The target is the thiamine biosynthesis protein ThiS from a Gammaproteobacteria bacterium.

Target sequence: MTIYYYSFIDMNIFINQEKKFVEENTNLNLLLKKLRIEDKYLAIEVNLEIIPKSKYSQYIIKENDKIEIIRAVGGG

Starting nanobody binder, numbered sequentially: QVQLQESGGGLVQAGGSLRLSCAASGSTSGIRAMGWYRQAPGKLRELVAAIFTQGYTVYADSVKGRFTISRDNAKNTVYLQMNSLKAEDTAVYYCNANVRLRGGSADYWGQGTQVTVSS

Folding the sequences together gives this model.
């Protein structure tokens, strides 16, 4: 078994139906920061289940998670 | 295709209340969020409130504590209860629905309803 083609801390996930890689132990707050998405006026579904904002720091992203970031942001 | 029909707008004195309704029809099974946006003349359209599947809600800071969004799932209808209205709440209010599609999403908009708050 080789871990070379993934660092053993990198995981495959899906964000808005696109394949992405994140480090092991990434939570939803860190994900939003990495994507440069302001944590305001949005909802996050993981595997079709809403994760409330109060739980973002507690939800540790798992291999093959299907994440939808749904922004309810109007104009400027 | 989703059609949205707003109602409940009108003229009200400052400090008063209004309740907006938005009924969704057509292909509604893919709706993952519905909400209200508003636009005053010469300003950008801004989010007021949204309700997602499972009842999760978000609000603009300017309306928190005064406005409440709710949903009647049986009627595919969302409501915006607007209390303690201020002159700055004067705008055209638009209903929005965000629909999950294969490979993306789509937004549908109502035609808007005027809310005018007089002093």
């Amino acid at each position: 078994m080789t871990i070379y083609y993934y660092s053993f801390i990198d995981m495959n996930i899906f964000i808005n139906q696109e394949k992405k890689f994140v480090e092991e132990n990434t939570n939803l707050n860190l994900l939003l920061k990495k994507l440069r998405i302001e944590d305001k006026y949005l909802a996050i579904e993981v595997n079709l289940e809403i994760i409330p904002k109060s739980k973002y720091s507690q939800y540790i992203i798992k291999e093959n998670d299907k994440i939808e970031i749904i922004r309810a942001v109007g104009g400027g | 295709q989703v059609q949205l029909q707003e109602s409940g707008g009108g003229l009200v004195q400052a400090g008063g209340s209004l309740r907006l309704s938005c009924a969704a029809s057509g292909s509604t099974s893919g709706i993952r969020a519905m909400g209200w946006y508003r636009q005053a003349p010469g300003k950008l359209r801004e989010l007021v409130a949204a309700i997602f599947t499972q009842g999760y809600t978000v609000y603009a800071d300017s309306v928190k504590g005064r406005f409440t969004i709710s949903r009647d799932n049986a009627k595919n209808t969302v409501y915006l209860q607007m209390n303690s209205l201020k002159a700055e709440d004067t705008a055209v209010y638009y209903c929005n629905a965000n629909v999950r599609l294969r490979g993306g999403s789509a937004d549908y908009w109502g035609q808007g309803t005027q809310v005018t708050v007089s002093s």

All structures here are computed, so every effect on binding is a prediction, not a measurement.

## Mutant 1

The first replacement is glycine 30 to serine in the binder's CDR1, where the glycine has no lasting contact with the target. Adding it should make binding no different. The serine does not engage the target either, and the starting design is kept.

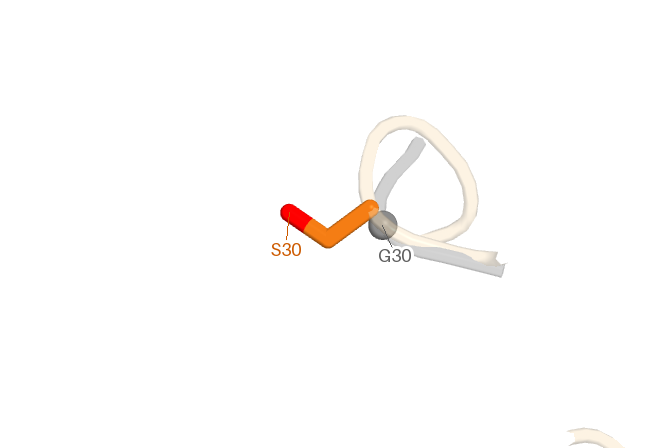
Glycine 30 to serine, with no target residue near enough to draw; close-ups show the old side chain in gray, the new one in orange and target residues in blue. Dashes in these pictures mark polar contacts in a single prediction; the text follows the consensus of the predictions, so the two can differ.

## Mutant 2

This mutant combines valine 58 to threonine in CDR2 with leucine 101 to valine and glycine 104 to asparagine in CDR3. Val58 rests against the target's Tyr41, while the other two only graze its Gln17. The predicted classification is strongly affinity-reducing, and the set is dropped. No reliable binding arrangement emerges. A polar hydroxyl may suit the Tyr41 ring less well than a methyl group, but either CDR3 replacement could also be responsible.

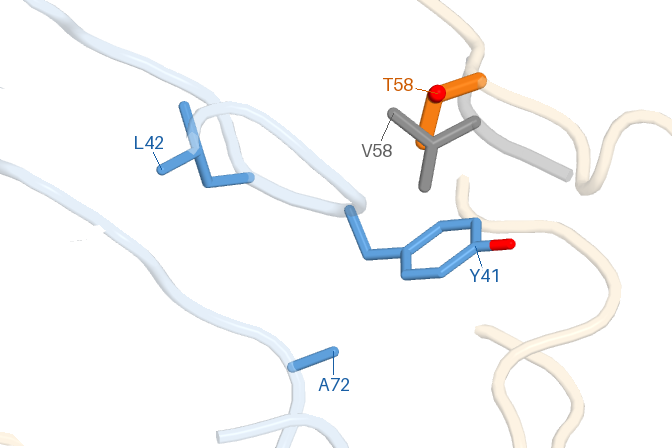
Valine 58 to threonine, with target residues Tyr41, Leu42 and Ala72.

## Mutant 3

Valine 58 to isoleucine changes the binder's contact with target Tyr41 on its own. The predicted effect on binding is positive, and this becomes the best design so far. Ile58 keeps Tyr41 and also reaches target Leu42. Elsewhere, binder Arg100 and Trp109 gain contacts with target Leu48 and Val73, respectively, while binder Tyr37 leaves target Gly74. The extra carbon probably fills this nonpolar patch more fully.

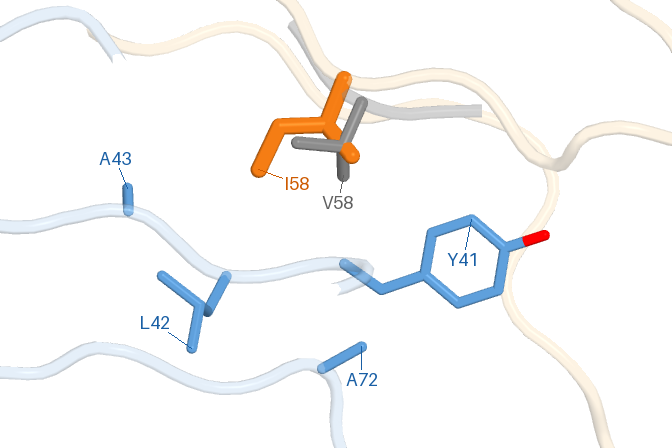
Valine 58 to isoleucine, with target residues Tyr41, Leu42, Ala43 and Ala72.

## Mutant 4

The replacement is arginine 32 to lysine in CDR1. In the best design so far, Arg32 forms salt bridges with the target's Glu45 and Glu68 and lies against its Ile70. Introduced into the binder, lysine gives a predicted affinity that is severely compromised, so arginine stays. The complex cannot be modelled with confidence. Lysine keeps the charge, but in these surroundings its single amino group may not substitute for arginine's broad guanidinium.

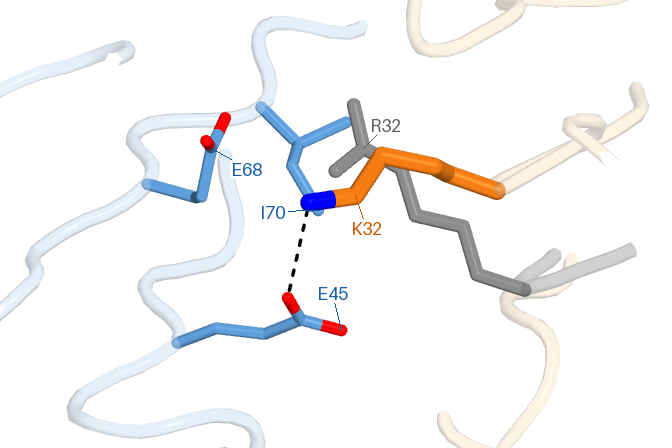
Arginine 32 to lysine, with target residues Glu45, Glu68 and Ile70.

## Mutant 5

Alanine 33 to methionine in CDR1 comes with glycine 55 to aspartate in CDR2. Neither original residue holds a contact with the target. Adding the pair should make binding tighter, and both are carried forward. Met33 reaches target Ala72, while Asp55 makes no lasting contact. Binder Thr53 regains a hydrogen bond to target Glu45 seen in the starting design, though contacts fade elsewhere, including that of Ile58 with target Leu42. Methionine's added nonpolar surface is a plausible cause, but the two replacements are not tested separately.

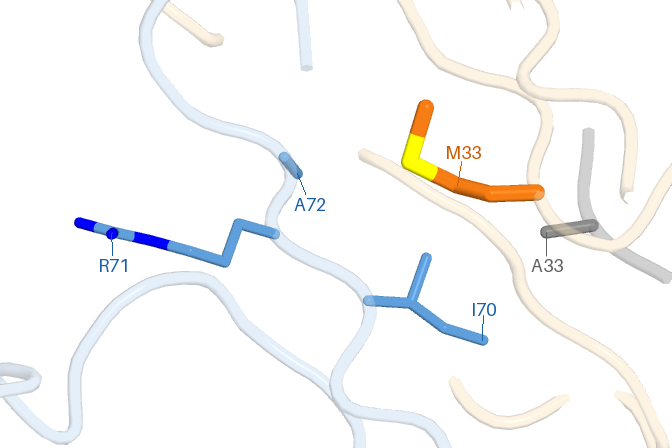
Alanine 33 to methionine, with target residues Ile70, Arg71 and Ala72.

## Mutant 6

Tyrosine 56 to asparagine replaces a CDR2 ring that covers the target's Ala43, Ile50 and Pro52. This mutant is predicted to be strongly affinity-reducing and is discarded. Asn56 maintains none of those contacts. A short polar amide probably cannot cover the hydrophobic surface that the flat ring buries.

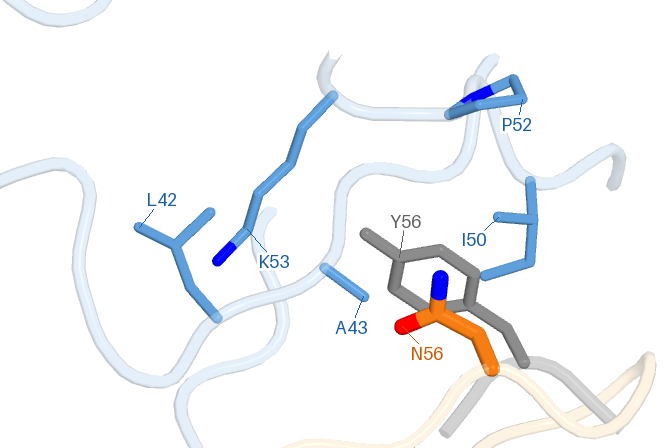
Tyrosine 56 to asparagine, with target residues including Ala43, Ile50 and Pro52.

## Mutant 7

Arginine 32 to isoleucine is paired with arginine 102 to lysine in CDR3. Arg32 now bridges to target Glu68 and leans on Ile70, while Arg102 just brushes target Gln17. The computed effect on binding is strongly negative, and neither is kept. Ile32 still meets Ile70 but cannot form a salt bridge, and Lys102 remains marginal. The lost charge pairing is the likelier cause, although it is not isolated.

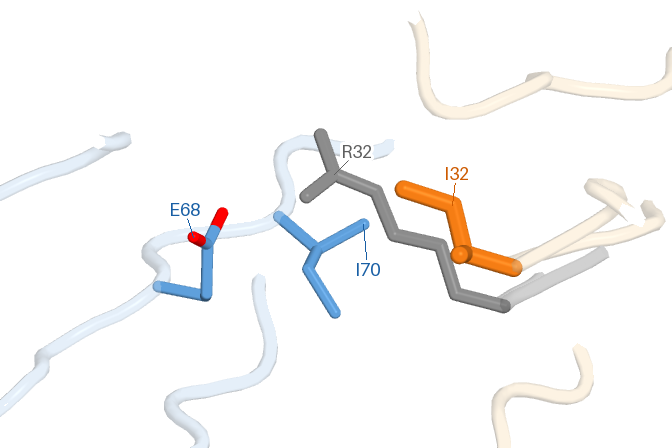
Arginine 32 to isoleucine, with target residues Glu68 and Ile70.

## Mutant 8

Threonine 53 to leucine replaces a CDR2 residue that hydrogen bonds to target Glu45. With leucine in the binder, predicted affinity is roughly conserved, and the best design so far is unchanged. Leu53 only skims the target's Glu45, Leu48 and Ile50. The hydrogen bond seems dispensable, or the light nonpolar contact offsets its loss.

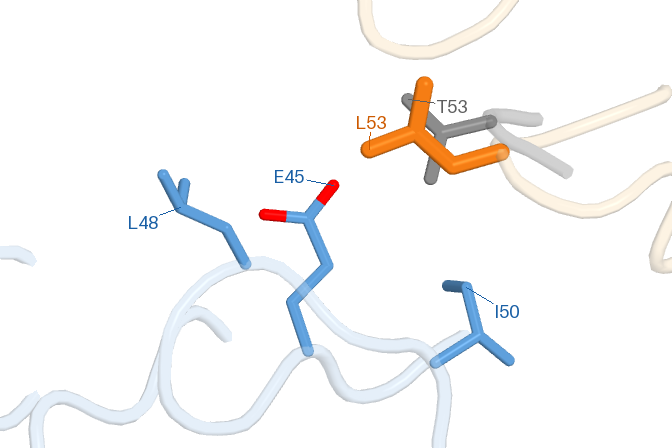
Threonine 53 to leucine, with target residues Glu45, Leu48 and Ile50.

## Mutant 9

Arginine 32 to lysine and threonine 53 to leucine return, together with asparagine 98 to glutamine in CDR3. On the target, Arg32 engages Glu68 and Ile70, Thr53 bonds to Glu45, and Asn98 grazes Ile70. Adding all three should make binding tighter, and this is the new best design so far.

Lys32 keeps the Glu68 salt bridge and the Ile70 contact, Leu53 settles against Glu45, and the longer Gln98 hydrogen bonds to the backbone of target Arg71. Binder Met33 also reaches Ile70, and Arg100 adds a salt bridge to Glu68. Since lysine alone fared badly in mutant 4, its value appears to depend on its neighbours, perhaps Met33 or Gln98. No single replacement can take the credit.

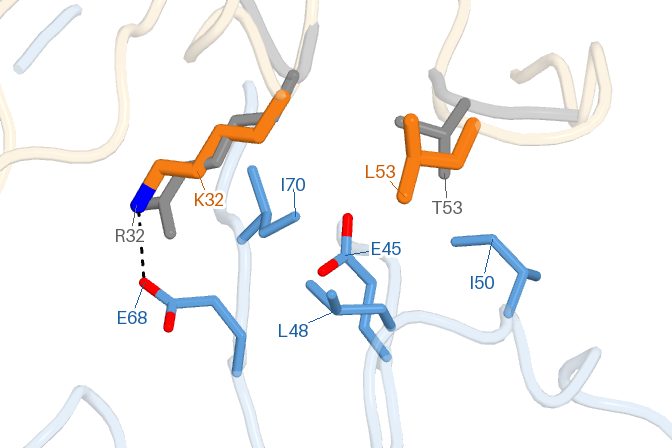
Arginine 32 to lysine and threonine 53 to leucine, with target residues Glu45, Leu48, Ile50, Glu68 and Ile70.

## Mutant 10

The replacements are phenylalanine 52 to tryptophan in CDR2, glutamine 98 to aspartate and leucine 101 to tyrosine. Phe52 sits on target Ala43 and Ile70, Gln98 bonds to the target's Arg71 backbone, and the Leu101 backbone bonds to target Gln17. The predicted classification is strongly affinity-reducing, so all are dropped.

Trp52 spreads to target Tyr41, Leu42 and Ala72 and bonds to the Ile70 backbone, and Tyr101 keeps the Gln17 bond. However, Asp98 loses the Arg71 bond, and binder Lys32 switches from target Glu68 to Glu45. The larger ring may displace its neighbours, or the aspartate may be unwelcome near an acidic patch.

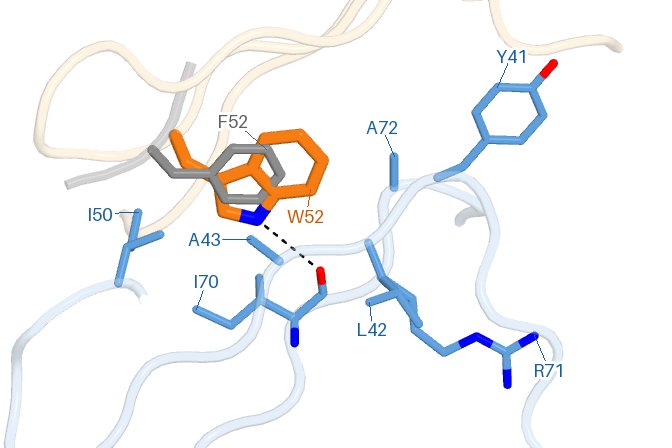
Phenylalanine 52 to tryptophan, with target residues including Tyr41, Leu42, Ala43, Ile70 and Ala72.

## Mutant 11

This mutant carries methionine 33 to leucine, leucine 53 to serine and glutamine 98 to arginine. On the target, Met33 spans Ile70 and Ala72, Leu53 contacts Glu45, and Gln98 bonds to the Arg71 backbone. The modelled effect on binding is strongly negative, and the set is not retained. Ser53 hydrogen bonds to Glu45 and Arg98 preserves the backbone bond, but Leu33 misses Ala72. Binder Lys32 again trades Glu68 for Glu45, while Arg100 loses Glu45 and Leu101 loses target Gln17. These disrupted pairings may outweigh the new hydrogen bond.

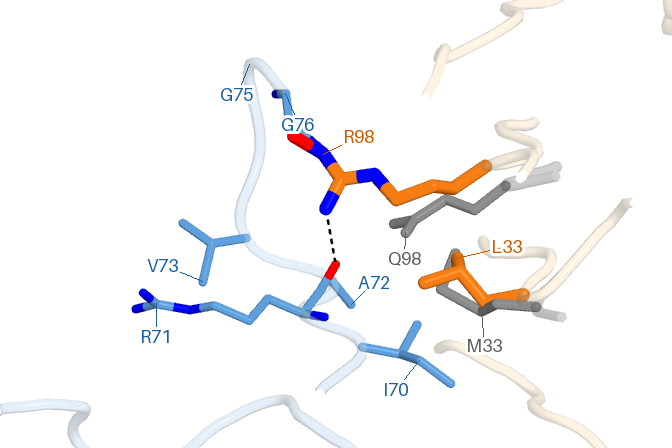
Glutamine 98 to arginine and methionine 33 to leucine, with target residues including Ile70, Arg71 and Ala72.

## Mutant 12

Lysine 32 to arginine is combined with glycine 104 to valine. Lys32 engages target Glu68 and Ile70, and the Gly104 backbone bonds to target Gln17. Introduced together, they give a predicted affinity that is compromised, and both are set aside. Arg32 keeps Ile70 but pairs with target Glu45, which binder Arg100 gives up for bonds to target Asn16 and Ile69. Val104 and binder Leu101 both lose Gln17. Arginine served in earlier designs, so the branched valine may be at fault by restricting the loop.

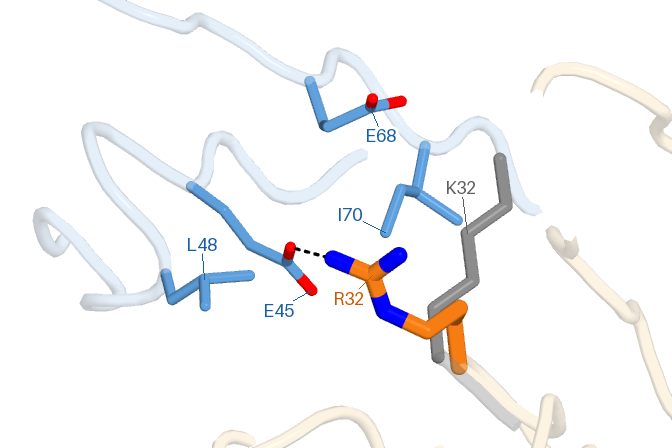
Lysine 32 to arginine, with target residues Glu45, Leu48, Glu68 and Ile70.

## Mutant 13

The replacements, all in CDR3, are glycine 103 to asparagine, glycine 104 to tyrosine and aspartate 107 to threonine. Both glycines bond to target Gln17 through their backbones, while Asp107 has no stable partner on the target. Adding these should make binding much weaker, and none is kept. None of the new residues holds onto the target, and binder Lys32 moves from target Glu68 to Glu45. Glycine may permit a backbone turn that larger residues resist.

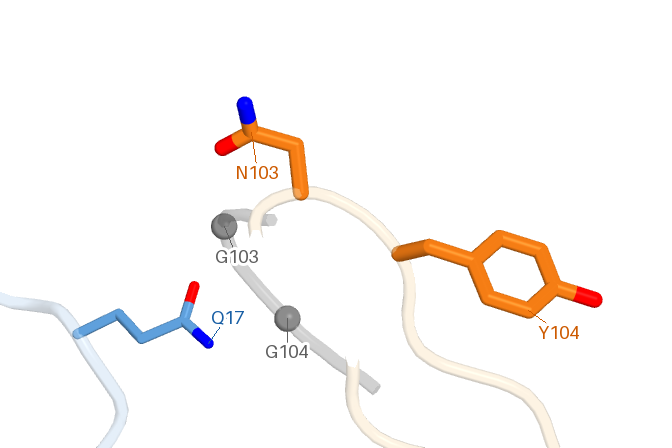
Glycine 103 to asparagine and glycine 104 to tyrosine, with target residue Gln17.

## Mutant 14

Methionine 33 to phenylalanine joins tyrosine 59 to leucine in CDR2 and aspartate 107 to lysine. Met33 covers target Ile70 and Ala72, Tyr59 brushes target Tyr41, and Asp107 makes no lasting contact. The mutant is computed to be strongly affinity-reducing and is dropped. The new residues largely repeat the old contacts, though binder Gln98 loses its bond to target Arg71. The rigid ring might crowd that region, but the contacts do not explain so large a decline.

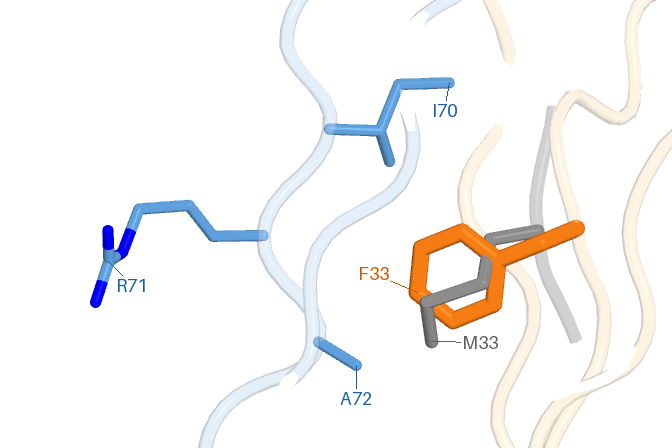
Methionine 33 to phenylalanine, with target residues Ile70, Arg71 and Ala72.

## Mutant 15

Glycine 30 to serine is tried again, with Gly30 still making no lasting target contact. The expected effect on binding is neutral, so glycine stays. Ser30 again finds no partner. Binder Tyr56 gains a bond to the target's Lys53 backbone, and Lys32 fits less snugly against target Glu68 but keeps the salt bridge. Position 30 appears to lie outside the interface.

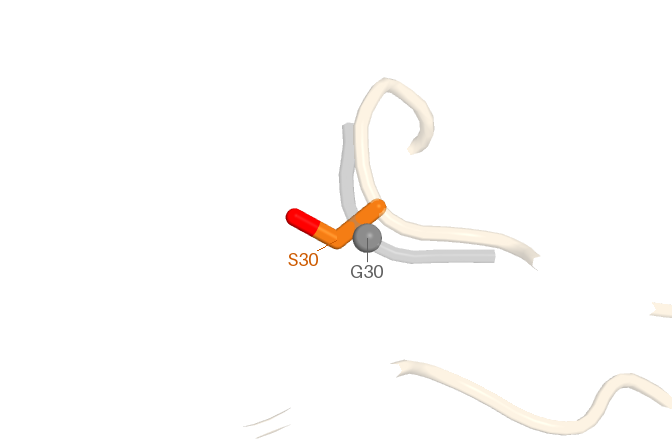
Glycine 30 to serine, with no target residue near enough to draw.

## Mutant 16

Isoleucine 58 to methionine is paired with glycine 104 to asparagine. Ile58 lies against target Tyr41, and Gly104 bonds to target Gln17. Introduced into the binder, the pair gives a predicted affinity that is severely compromised, and it is not adopted. Met58 extends to target Leu42 and Ala43, but Asn104 loses Gln17, and binder Lys32 swaps target Glu68 for Glu45. Every mutant that replaces Gly104 fares worse, which casts suspicion on that position, although it is never changed alone.

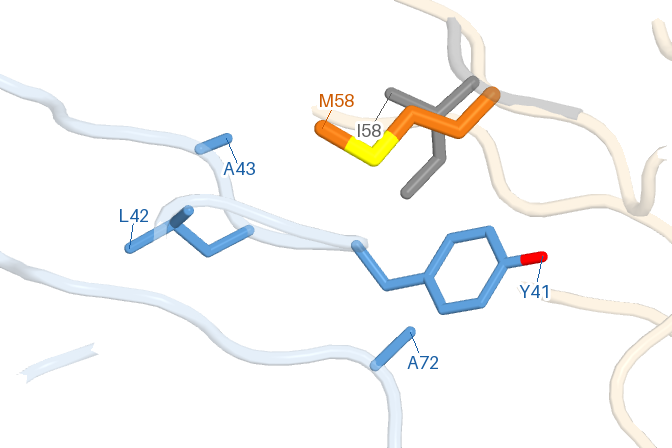
Isoleucine 58 to methionine, with target residues Tyr41, Leu42, Ala43 and Ala72.

## Overall best design

Mutant 9 is the overall best, with a confidently modelled interface and predicted binding far better than at the start. It carries Lys32, Met33, Leu53, Asp55, Ile58 and Gln98.

Final sequence: QVQLQESGGGLVQAGGSLRLSCAASGSTSGIKMMGWYRQAPGKLRELVAAIFLQDYTIYADSVKGRFTISRDNAKNTVYLQMNSLKAEDTAVYYCNAQVRLRGGSADYWGQGTQVTVSS

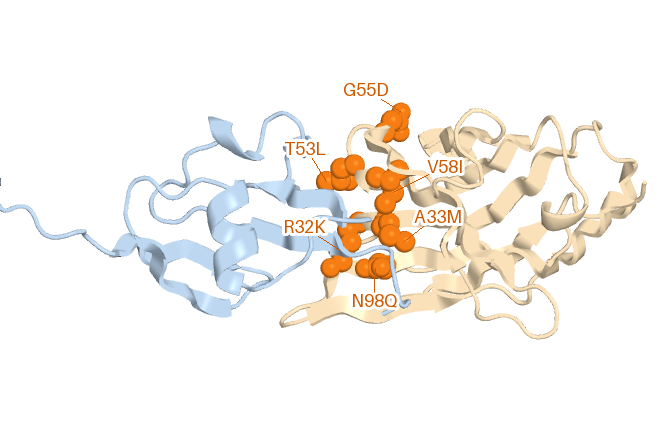
The whole final complex, with the target in pale blue, the binder in pale orange and side chains that differ from the start as orange spheres.

## What this target wants

The predictions favor nonpolar cover for the target's Tyr41, Ala43, Ile50, Pro52, Ile70 and Ala72. The binder supplies it through Met33, Phe52, Tyr56, Ile58 and framework Leu47. The clearest evidence supports an aromatic ring at 56 and isoleucine over valine at 58.

They also favor positive side chains at binder positions 32 and 100, facing target Glu45 and Glu68. Whether lysine or arginine suits 32 depends on its surroundings, and loss of its Glu68 salt bridge repeatedly accompanies weaker predicted binding. In CDR3, the favored design uses glutamine at 98 to reach the target's Arg71 backbone and keeps glycines at 103 and 104, whose backbones bond to target Gln17. Binder position 53 accepts threonine or leucine, and 30 accepts glycine or serine.

The predictions argue against a small polar residue at 56 and, less certainly because replacements came in groups, against removing the charge at 32, replacing those CDR3 glycines, or placing bulkier rings at 33 and 52. Extra contact at one position does not appear to pay when the surrounding salt bridges and backbone bonds are lost.